Mutational analysis of a nanobody against a bacterial response regulator domain

The target is a bacterial response regulatory domain-containing protein. The site covers its C-terminal helix, the preceding strand and a neighbouring helix. All structures and binding outcomes described here are computed, and none comes from an experiment.

Target sequence: MNNKSVLICEDDEGIIDIAQIVLSDKGYSVICLVNSYNIYSVIEAKKPDLLILDLWISGTSGEEITRTLKADSTKKHIPVIIMSAHKNGPAIAREAGAEGFLRKPFDINELEEIVEQFL

Starting nanobody (VHH) sequence: QVQLQESGGGLVQAGSSLRLACAATGSIFKNAIMGWYRQAPGKQRGMVAIIKAGGSTDYADSVKGRFTISRDNAKNTVYLQMNSLKPEDTATYYCHARYFSFEGWTNKKLEYWGQGTQVTVSS

Computed backbone of the complex, before any changes:
């Protein structure tokens, strides 16, 4: 059993369902949030090894969450992958300090491979 | 443009140690899977060791316990410490980087290879 955990913050239940299946099959523990209102307390409690954040979701944006985590000396080590369908997403992700970006739509193998890059 | 430059190869006697280094240019090093591959004459290039951006490692069975891969993100450098070298470790050793690019609207995996450094282990 893999001891690594992935937190995904995404409001599309189809994307969440696929991510849970794919990443759990690889042995990861998957923590799912459909909004970001409680994300900092969840990160503190669950201590995920990787974050996958939708850029625009109810609550704090993935951009601001990323900037906040990368400014925190105790959490900046956690890799962040930004997920978005917006053409400006890659630039926003880079400027916020995210380690990766996954455009939507994406194939199952693309999700597996980008997570494997970090874990 | 990513460029990879290996160093540290040479001729050594069996039982000796060598440390290879691979210096990478470009800003993507810390987020890439880095690795060492080797190719002996007449053989296909094969994985020796990889290190993921988060620090997890994997090794070929033939080198497990003798070789250690590590990375220094501040120096954009990946290392291969090779202990207890054997004549069958003789090969050209190549540095390899693999990552998803997001310098554009793409979900594309990119990879880069170094030019290689020769390691020769005499009996």
């Amino acid at each position: 059993m893999n001891n690594k955990s992935v937190l995904i913050c995404e409001d599309d239940e189809g994307i969440i369902d696929i991510a849970q299946i794919v990443l759990s099959d690889k042995g990861y523990s998957v923590i799912c949030l459909v909004n970001s209102y409680n994300i900092y307390s969840v990160i503190e409690a669950k201590k995920p090894d990787l974050l996958i954040l939708d850029l625009w979701i109810s609550g704090t944006s993935g951009e601001e969450i990323t900037r906040t985590l990368k400014a925190d000396s105790t959490k900046k080590h956690i890799p962040v992958i930004i997920m978005s369908a917006h053409k400006n997403g890659p630039a926003i992700a880079r400027e916020a300090g995210a380690e990766g970006f996954l455009r939507k739509p994406f194939d199952i193998n693309e999700l597996e491979e980008i997570v494997e890059q970090f874990l | 443009q990513v460029q990879l430059q290996e160093s540290g190869g040479g001729l050594v006697q069996a039982g000796s140690s060598l440390r290879l280094a691979c210096a990478a240019t470009g800003s993507i090093f810390k987020n890439a899977i880095m690795g060492w591959y080797r190719q002996a004459p007449g053989k296909q290039r094969g994985m020796v060791a990889i290190i993921k951006a988060g620090g997890s490692t994997d090794y070929a069975d033939s080198v497990k316990g003798r070789f250690t891969i590590s990375r220094d993100n501040a120096k954009n450098t990946v290392y291969l410490q090779m202990n207890s070298l054997k004549p069958e470790d003789t090969a050209t050793y190549y540095c390899h980087a693999r990552y998803f690019s997001f310098e554009g609207w793409t979900n594309k995996k990119l990879e880069y290879w170094g030019q290689g450094t020769q390691v020769t282990v005499s009996s």

Numbering is sequential along each chain rather than by an antibody scheme. Each step mutates the best nanobody so far, called the parent sequence, and is compared with it.

Step 1 is K52->R + S56->W in CDR2. K52 lies against target E116 and L119, and S56 hydrogen-bonds to the L119 backbone. Predicted binding is improved, and both mutations are kept. R52 hydrogen-bonds to the backbones of target E116 and L119, while W56 covers K4 and L119. A better grip on the helix end may outweigh placing arginine near the positive K4, though neither mutation is tested alone.

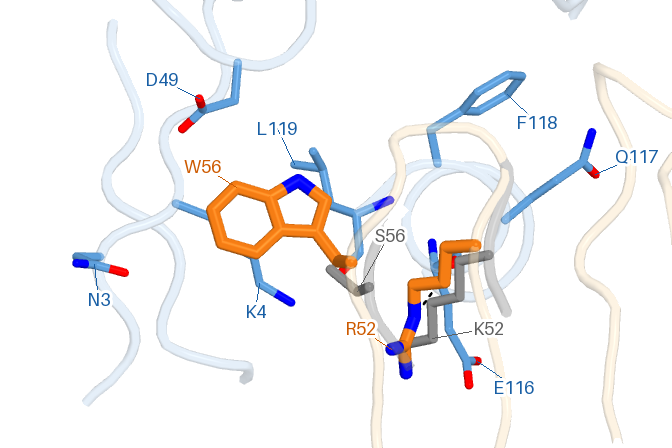
K52->R + S56->W near target K4, E116 and L119, with old side chains gray, new ones orange and target residues blue. The close-ups each come from a single predicted structure, whose polar contacts are dashed; the discussion ignores those that don't recur across predictions.

Step 2 is G54->D + K109->H. G54 shares a backbone hydrogen bond with target F118, and K109 in CDR3 forms a salt bridge with target E113. The pair is predicted to be severely damaging and is dropped. No reliable complex emerges, possibly because the salt bridge is lost or aspartate crowds the backbone contact.

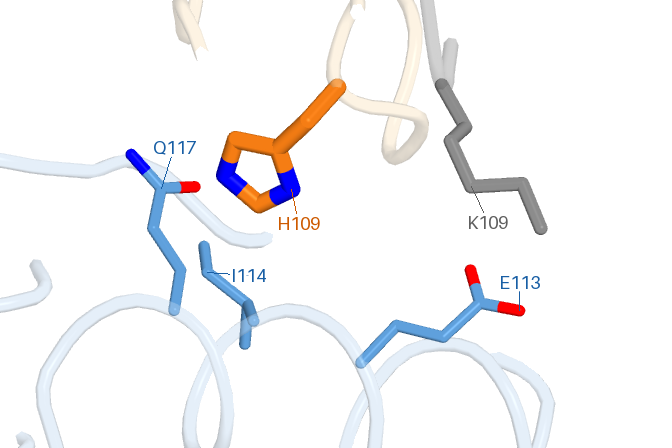
K109->H beside target E113, I114 and Q117.

Step 3 makes Y99->S + N107->S in CDR3. Y99 grazes target Q117, while N107 hydrogen-bonds to target E110 and the R103 backbone. Predicted affinity decreases sharply, and the parent sequence stands. The nanobody cannot be placed with confidence. Serine may be too short to replace N107, or Y99 may support the loop.

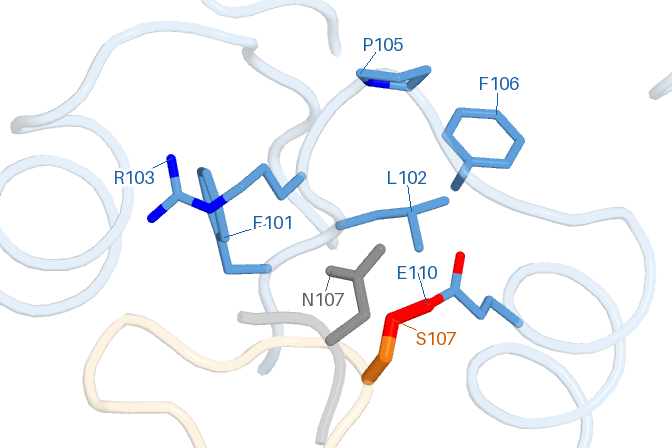
N107->S near target F101, R103 and E110.

Step 4 is R52->Q + G104->Y. R52 contacts target E116 through L119, and G104 brushes target P90. The modelled interaction gets much weaker, and neither mutation is kept. With the binding geometry uncertain, the loss of arginine and the added bulk in CDR3 are both plausible causes.

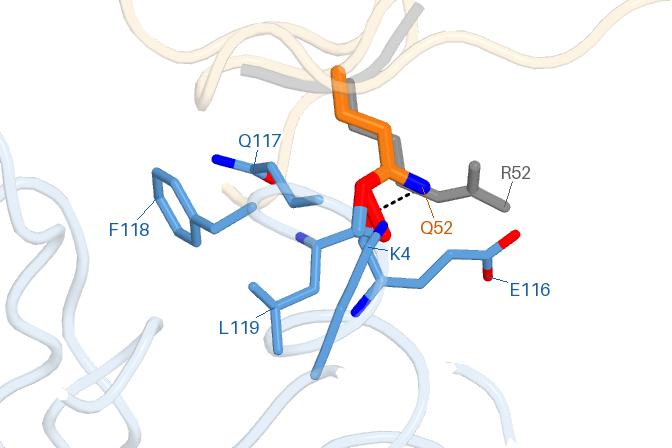
R52->Q near target K4, E116 and L119.

Step 5 makes R52->L alone, at the residue bonded to the backbones of target E116 and L119. Predicted binding is greatly reduced, so R52 stays. No dependable arrangement is found, probably because leucine lacks the reach and hydrogen-bond donors to engage the exposed carbonyls at a helix end.

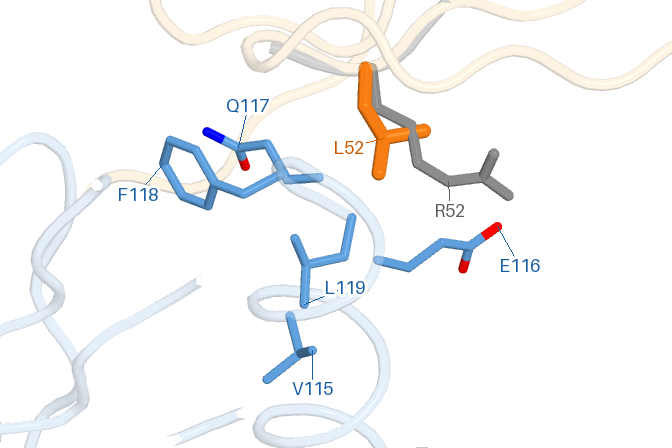
R52->L laid onto the parent pose, near target E116, F118 and L119.

Step 6 is N31->F + W105->M. N31 in CDR1 touches target E99 and bonds through its backbone to Q117, while W105 spans target A85, H86, K87, P90, F101 and R103. The modelled interface deteriorates, and the pair is discarded. F31 keeps the old contacts, but M105 makes only a backbone hydrogen bond to target R103, and nanobody F102 loses its P90 contact and R94 bond. Looser CDR3 packing may be responsible.

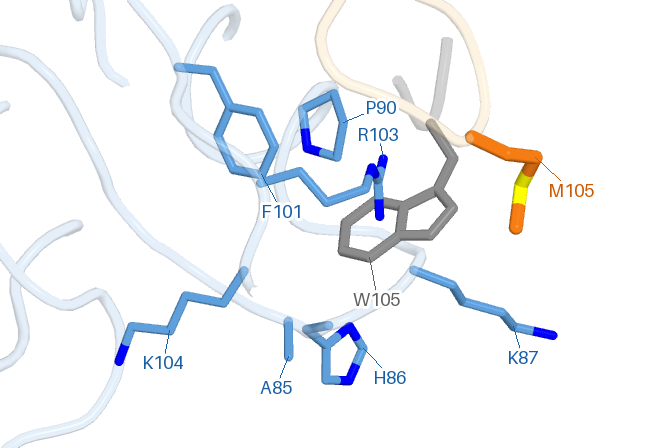
W105->M beside target H86, P90, F101 and R103.

Step 7 is A53->V + W56->S. A53 rests on target F118 and pairs with the Q117 backbone, and W56 covers target K4 and L119. Predicted affinity decreases, so the parent sequence is retained. V53 adds packing on Q117, S56 regains its bond to L119, and nanobody R52 leaves F118. The result suggests that tryptophan's coverage is useful, although valine could also carry a cost.

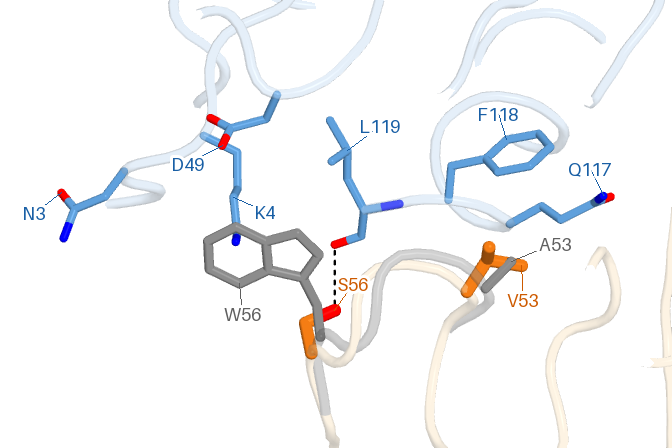
A53->V + W56->S near target K4, Q117, F118 and L119.

Step 8 is R52->T + W105->E. R52 holds the target's helix end, and W105 covers the patch around target P90. The combination is predicted to be highly damaging and is dropped. No trustworthy complex results. Given step 5, losing arginine could suffice, so little can be inferred about glutamate.

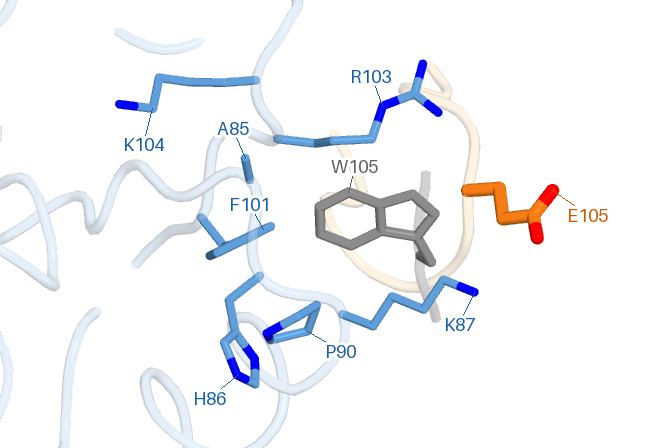
W105->E laid onto the parent pose, beside target K87, P90 and R103.

Step 9 makes W105->D alone, replacing the ring that lies across target A85 to K87, P90, F101 and R103. The modelled interaction gets stronger, and D105 joins the parent sequence. Aspartate only grazes target R103, while nanobody G104 gains a backbone hydrogen bond to it and F102 loses its bond to target R94. A negative charge may suit the nearby K87 and R103, but the contacts do not fully explain the gain.

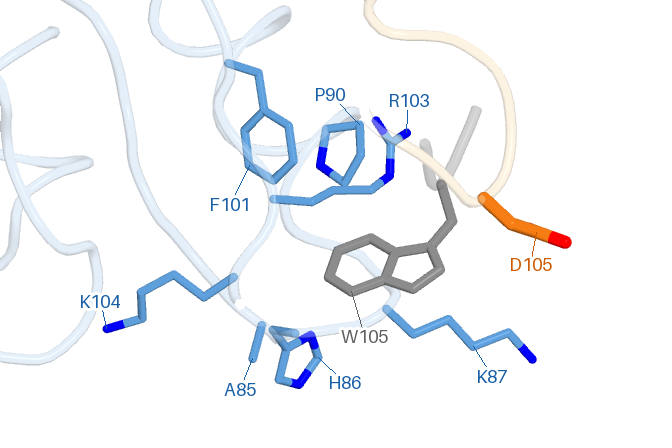
W105->D beside target K87, P90 and R103.

Step 10 is N31->G + F102->L. N31 touches target E99, and F102 sits among target P90, A93, R94, E99, G100 and F101. Predicted binding is strongly reduced, and both mutations are rejected. L102 reaches only G100 and F101, and G31 gives up E99 to nanobody K30. Target E116 also loses packing from nanobody R52 and a salt bridge with R98. Poorer filling between helix and strand probably contributes.

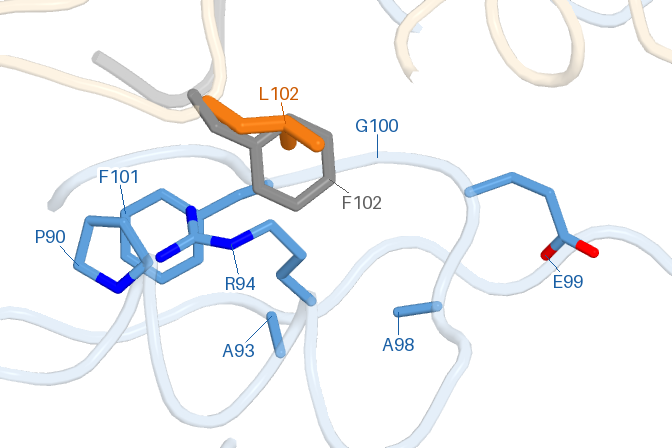
F102->L among target P90, A93, R94 and F101.

Step 11 is Y99->L + N107->D. Y99 skims target Q117, and N107 bonds to target R103 and E110. The modelled interaction gets weaker, leaving the parent sequence in place. D107 forms a salt bridge with R103 and touches F101, but the former hydrogen bonds disappear, as does that of nanobody G104. The new charge pair apparently fails to offset these losses or the removal of tyrosine.

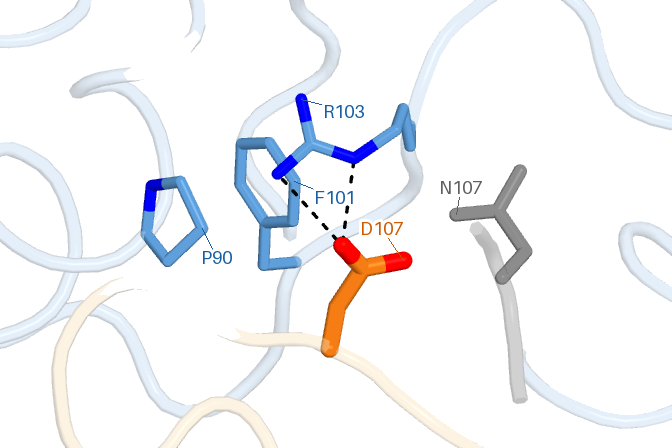
N107->D near target P90, F101 and R103, with the parent laid onto the new pose.

Step 12 is G54->A + F102->L. G54 pairs with the target F118 backbone, and F102 fills the space between target A93 and F101. Predicted affinity decreases, and neither mutation is kept. A54 preserves its bond, whereas L102 gains a backbone bond to R94 but misses P90 and A93. Both leucine variants lose this helix packing, which suggests that the larger ring fits better.

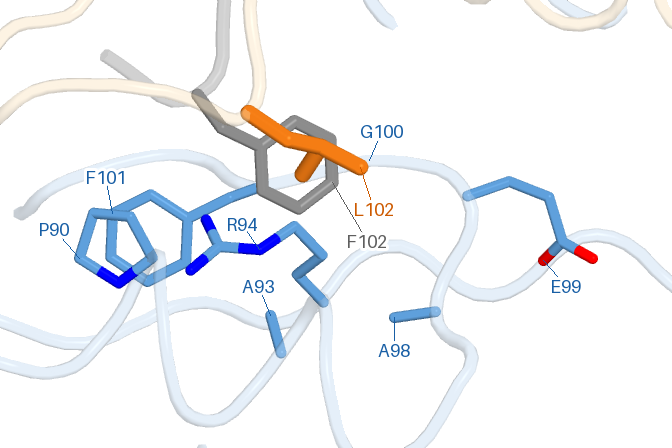
F102->L near target A93, E99, G100 and F101.

Step 13 makes N107->Y alone, at the residue hydrogen-bonded to target R103 and E110. The modelled interface deteriorates markedly, so N107 stays. Y107 bonds to the target E99 backbone and lies against G100, F101 and I114. The nanobody shifts, and its R52 and A53 lose their packing against target F118. Tyrosine seems too bulky for the original arrangement.

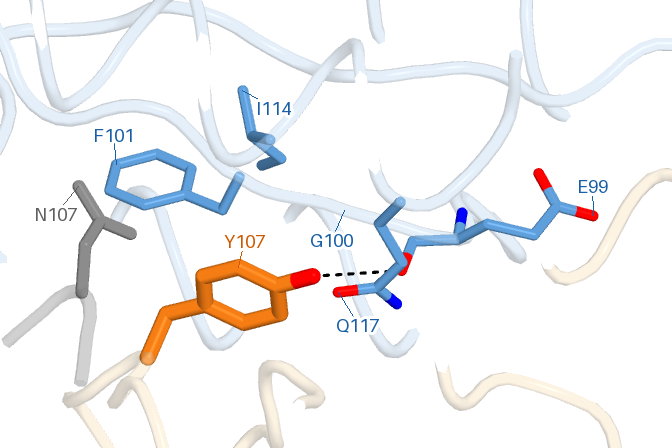
N107->Y near target E99, F101 and I114, with the parent laid onto the new pose.

Step 14 is I33->V + F100->I. I33 in CDR1 touches target Q117, while F100 lies along target E110, E113 and I114 and bonds through its backbone to Q117. The pair is predicted to be advantageous and is carried forward. The smaller residues keep these contacts except for E110. Nanobody F102 regains its bond to target R94, N107 switches from the target R103 backbone to that of F101, G104 loses its bond, and R52 loses packing on E116. Trimming hydrophobic bulk may let CDR3 settle differently, though the two effects cannot be separated.

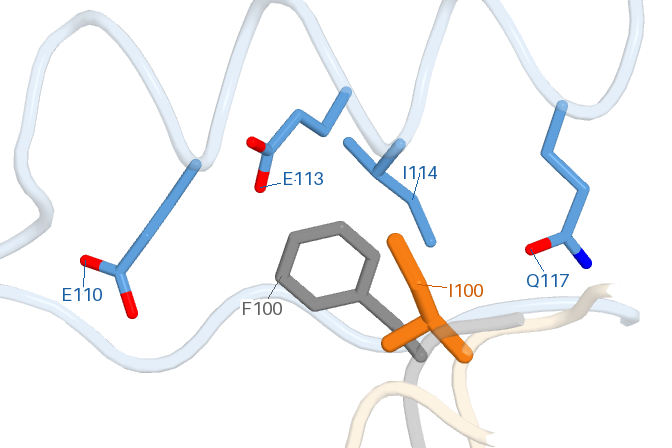
F100->I against target E110, E113, I114 and Q117.

Step 15 is Y99->K + D105->W. Y99 lightly touches target Q117, and the D105 backbone now bonds to target R103. Predicted binding is essentially unchanged, and the parent sequence is retained. K99 remains peripheral, while W105 recovers its broad footprint around target P90. As in step 9, that extra contact brings no evident benefit, although K99 could mask an effect.

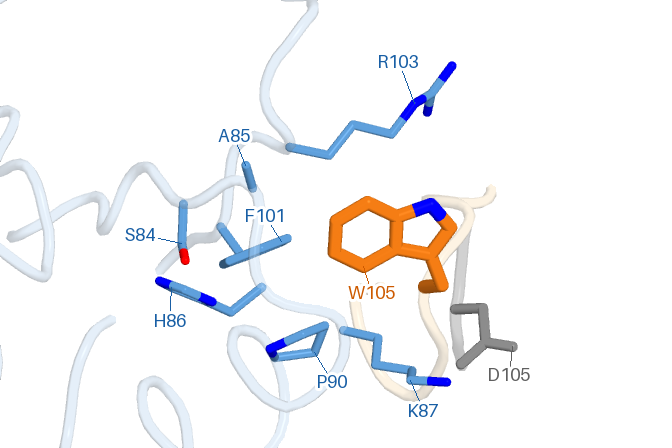
D105->W beside target H86, K87, P90 and R103.

Step 16 is R52->Y + D105->F. R52 bonds to the target E116 backbone and rests on F118 and L119, and D105 bonds to target R103. Predicted affinity decreases steeply, and the pair is discarded. F105 keeps the backbone bond, but Y52 meets the helix end without hydrogen bonding. Nanobody G54 loses its bond to target F118, and F102 its contact with E99. Arginine's removal is again the likelier cause.

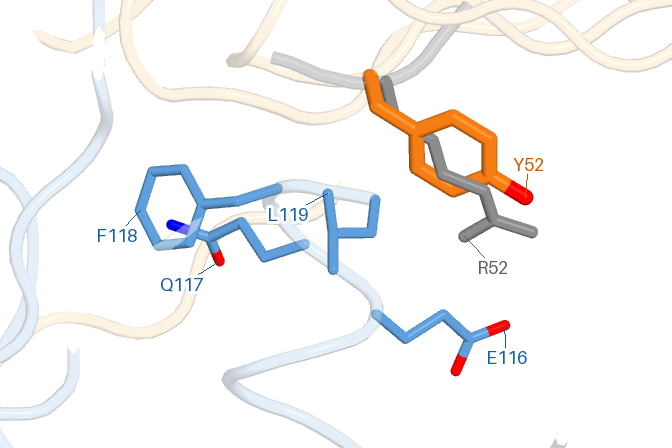
R52->Y against target E116 through L119.

Step 17 is Y99->H + E103->Y. Y99 grazes target Q117, and E103 holds target R94 through a salt bridge and a backbone hydrogen bond. The mutations are predicted to be damaging and are not kept. H99 makes little contact, and Y103 merely leans on R94, so the lost charge pairing is a likely reason.

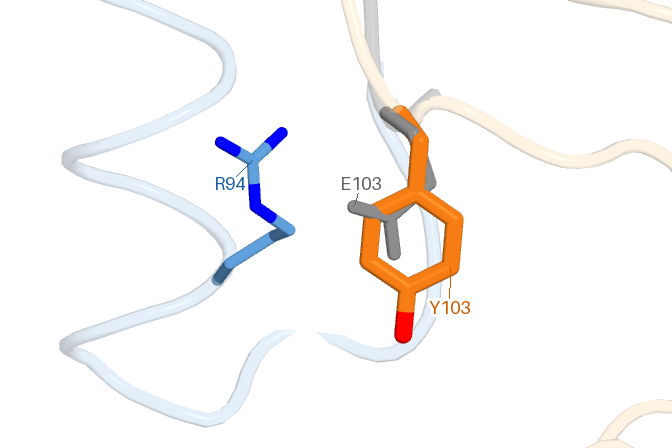
E103->Y beside target R94.

The best design is that of step 14, carrying I33->V + K52->R + S56->W + F100->I + W105->D. Its predicted binding is greatly improved over the start, and its interface is modelled with confidence.

Final sequence: QVQLQESGGGLVQAGSSLRLACAATGSIFKNAVMGWYRQAPGKQRGMVAIIRAGGWTDYADSVKGRFTISRDNAKNTVYLQMNSLKPEDTATYYCHARYISFEGDTNKKLEYWGQGTQVTVSS

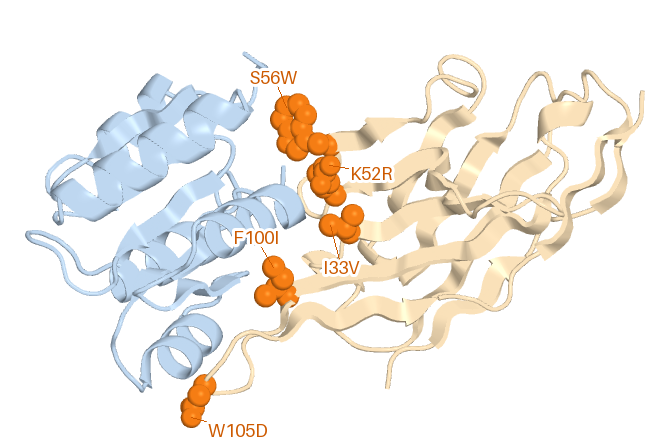
The final complex, with the target pale blue, the nanobody pale orange and side chains that differ from the start as orange spheres.

The predictions favor a binder that grips the end of the target's C-terminal helix. This calls for a long hydrogen-bond donor, preferably arginine, at nanobody position 52, probably helped by small residues at 53 and 54 and tryptophan at 56. Modest aliphatic residues at 33 and 100 suit the helix face around target I114 and Q117. In CDR3, the models favor an aromatic ring at 102, an acid at 103 facing target R94, asparagine at 107 and lysine at 109 facing target E113. Position 105 can do without a large ring and accepts aspartate. Apart from positions 52, 105 and 107, these preferences rest on paired mutations. The changes to avoid, by these predictions, are uncharged replacements at 52, a smaller side chain at 102, bulk at 107, and loss of the salt bridges to target R94 and E113.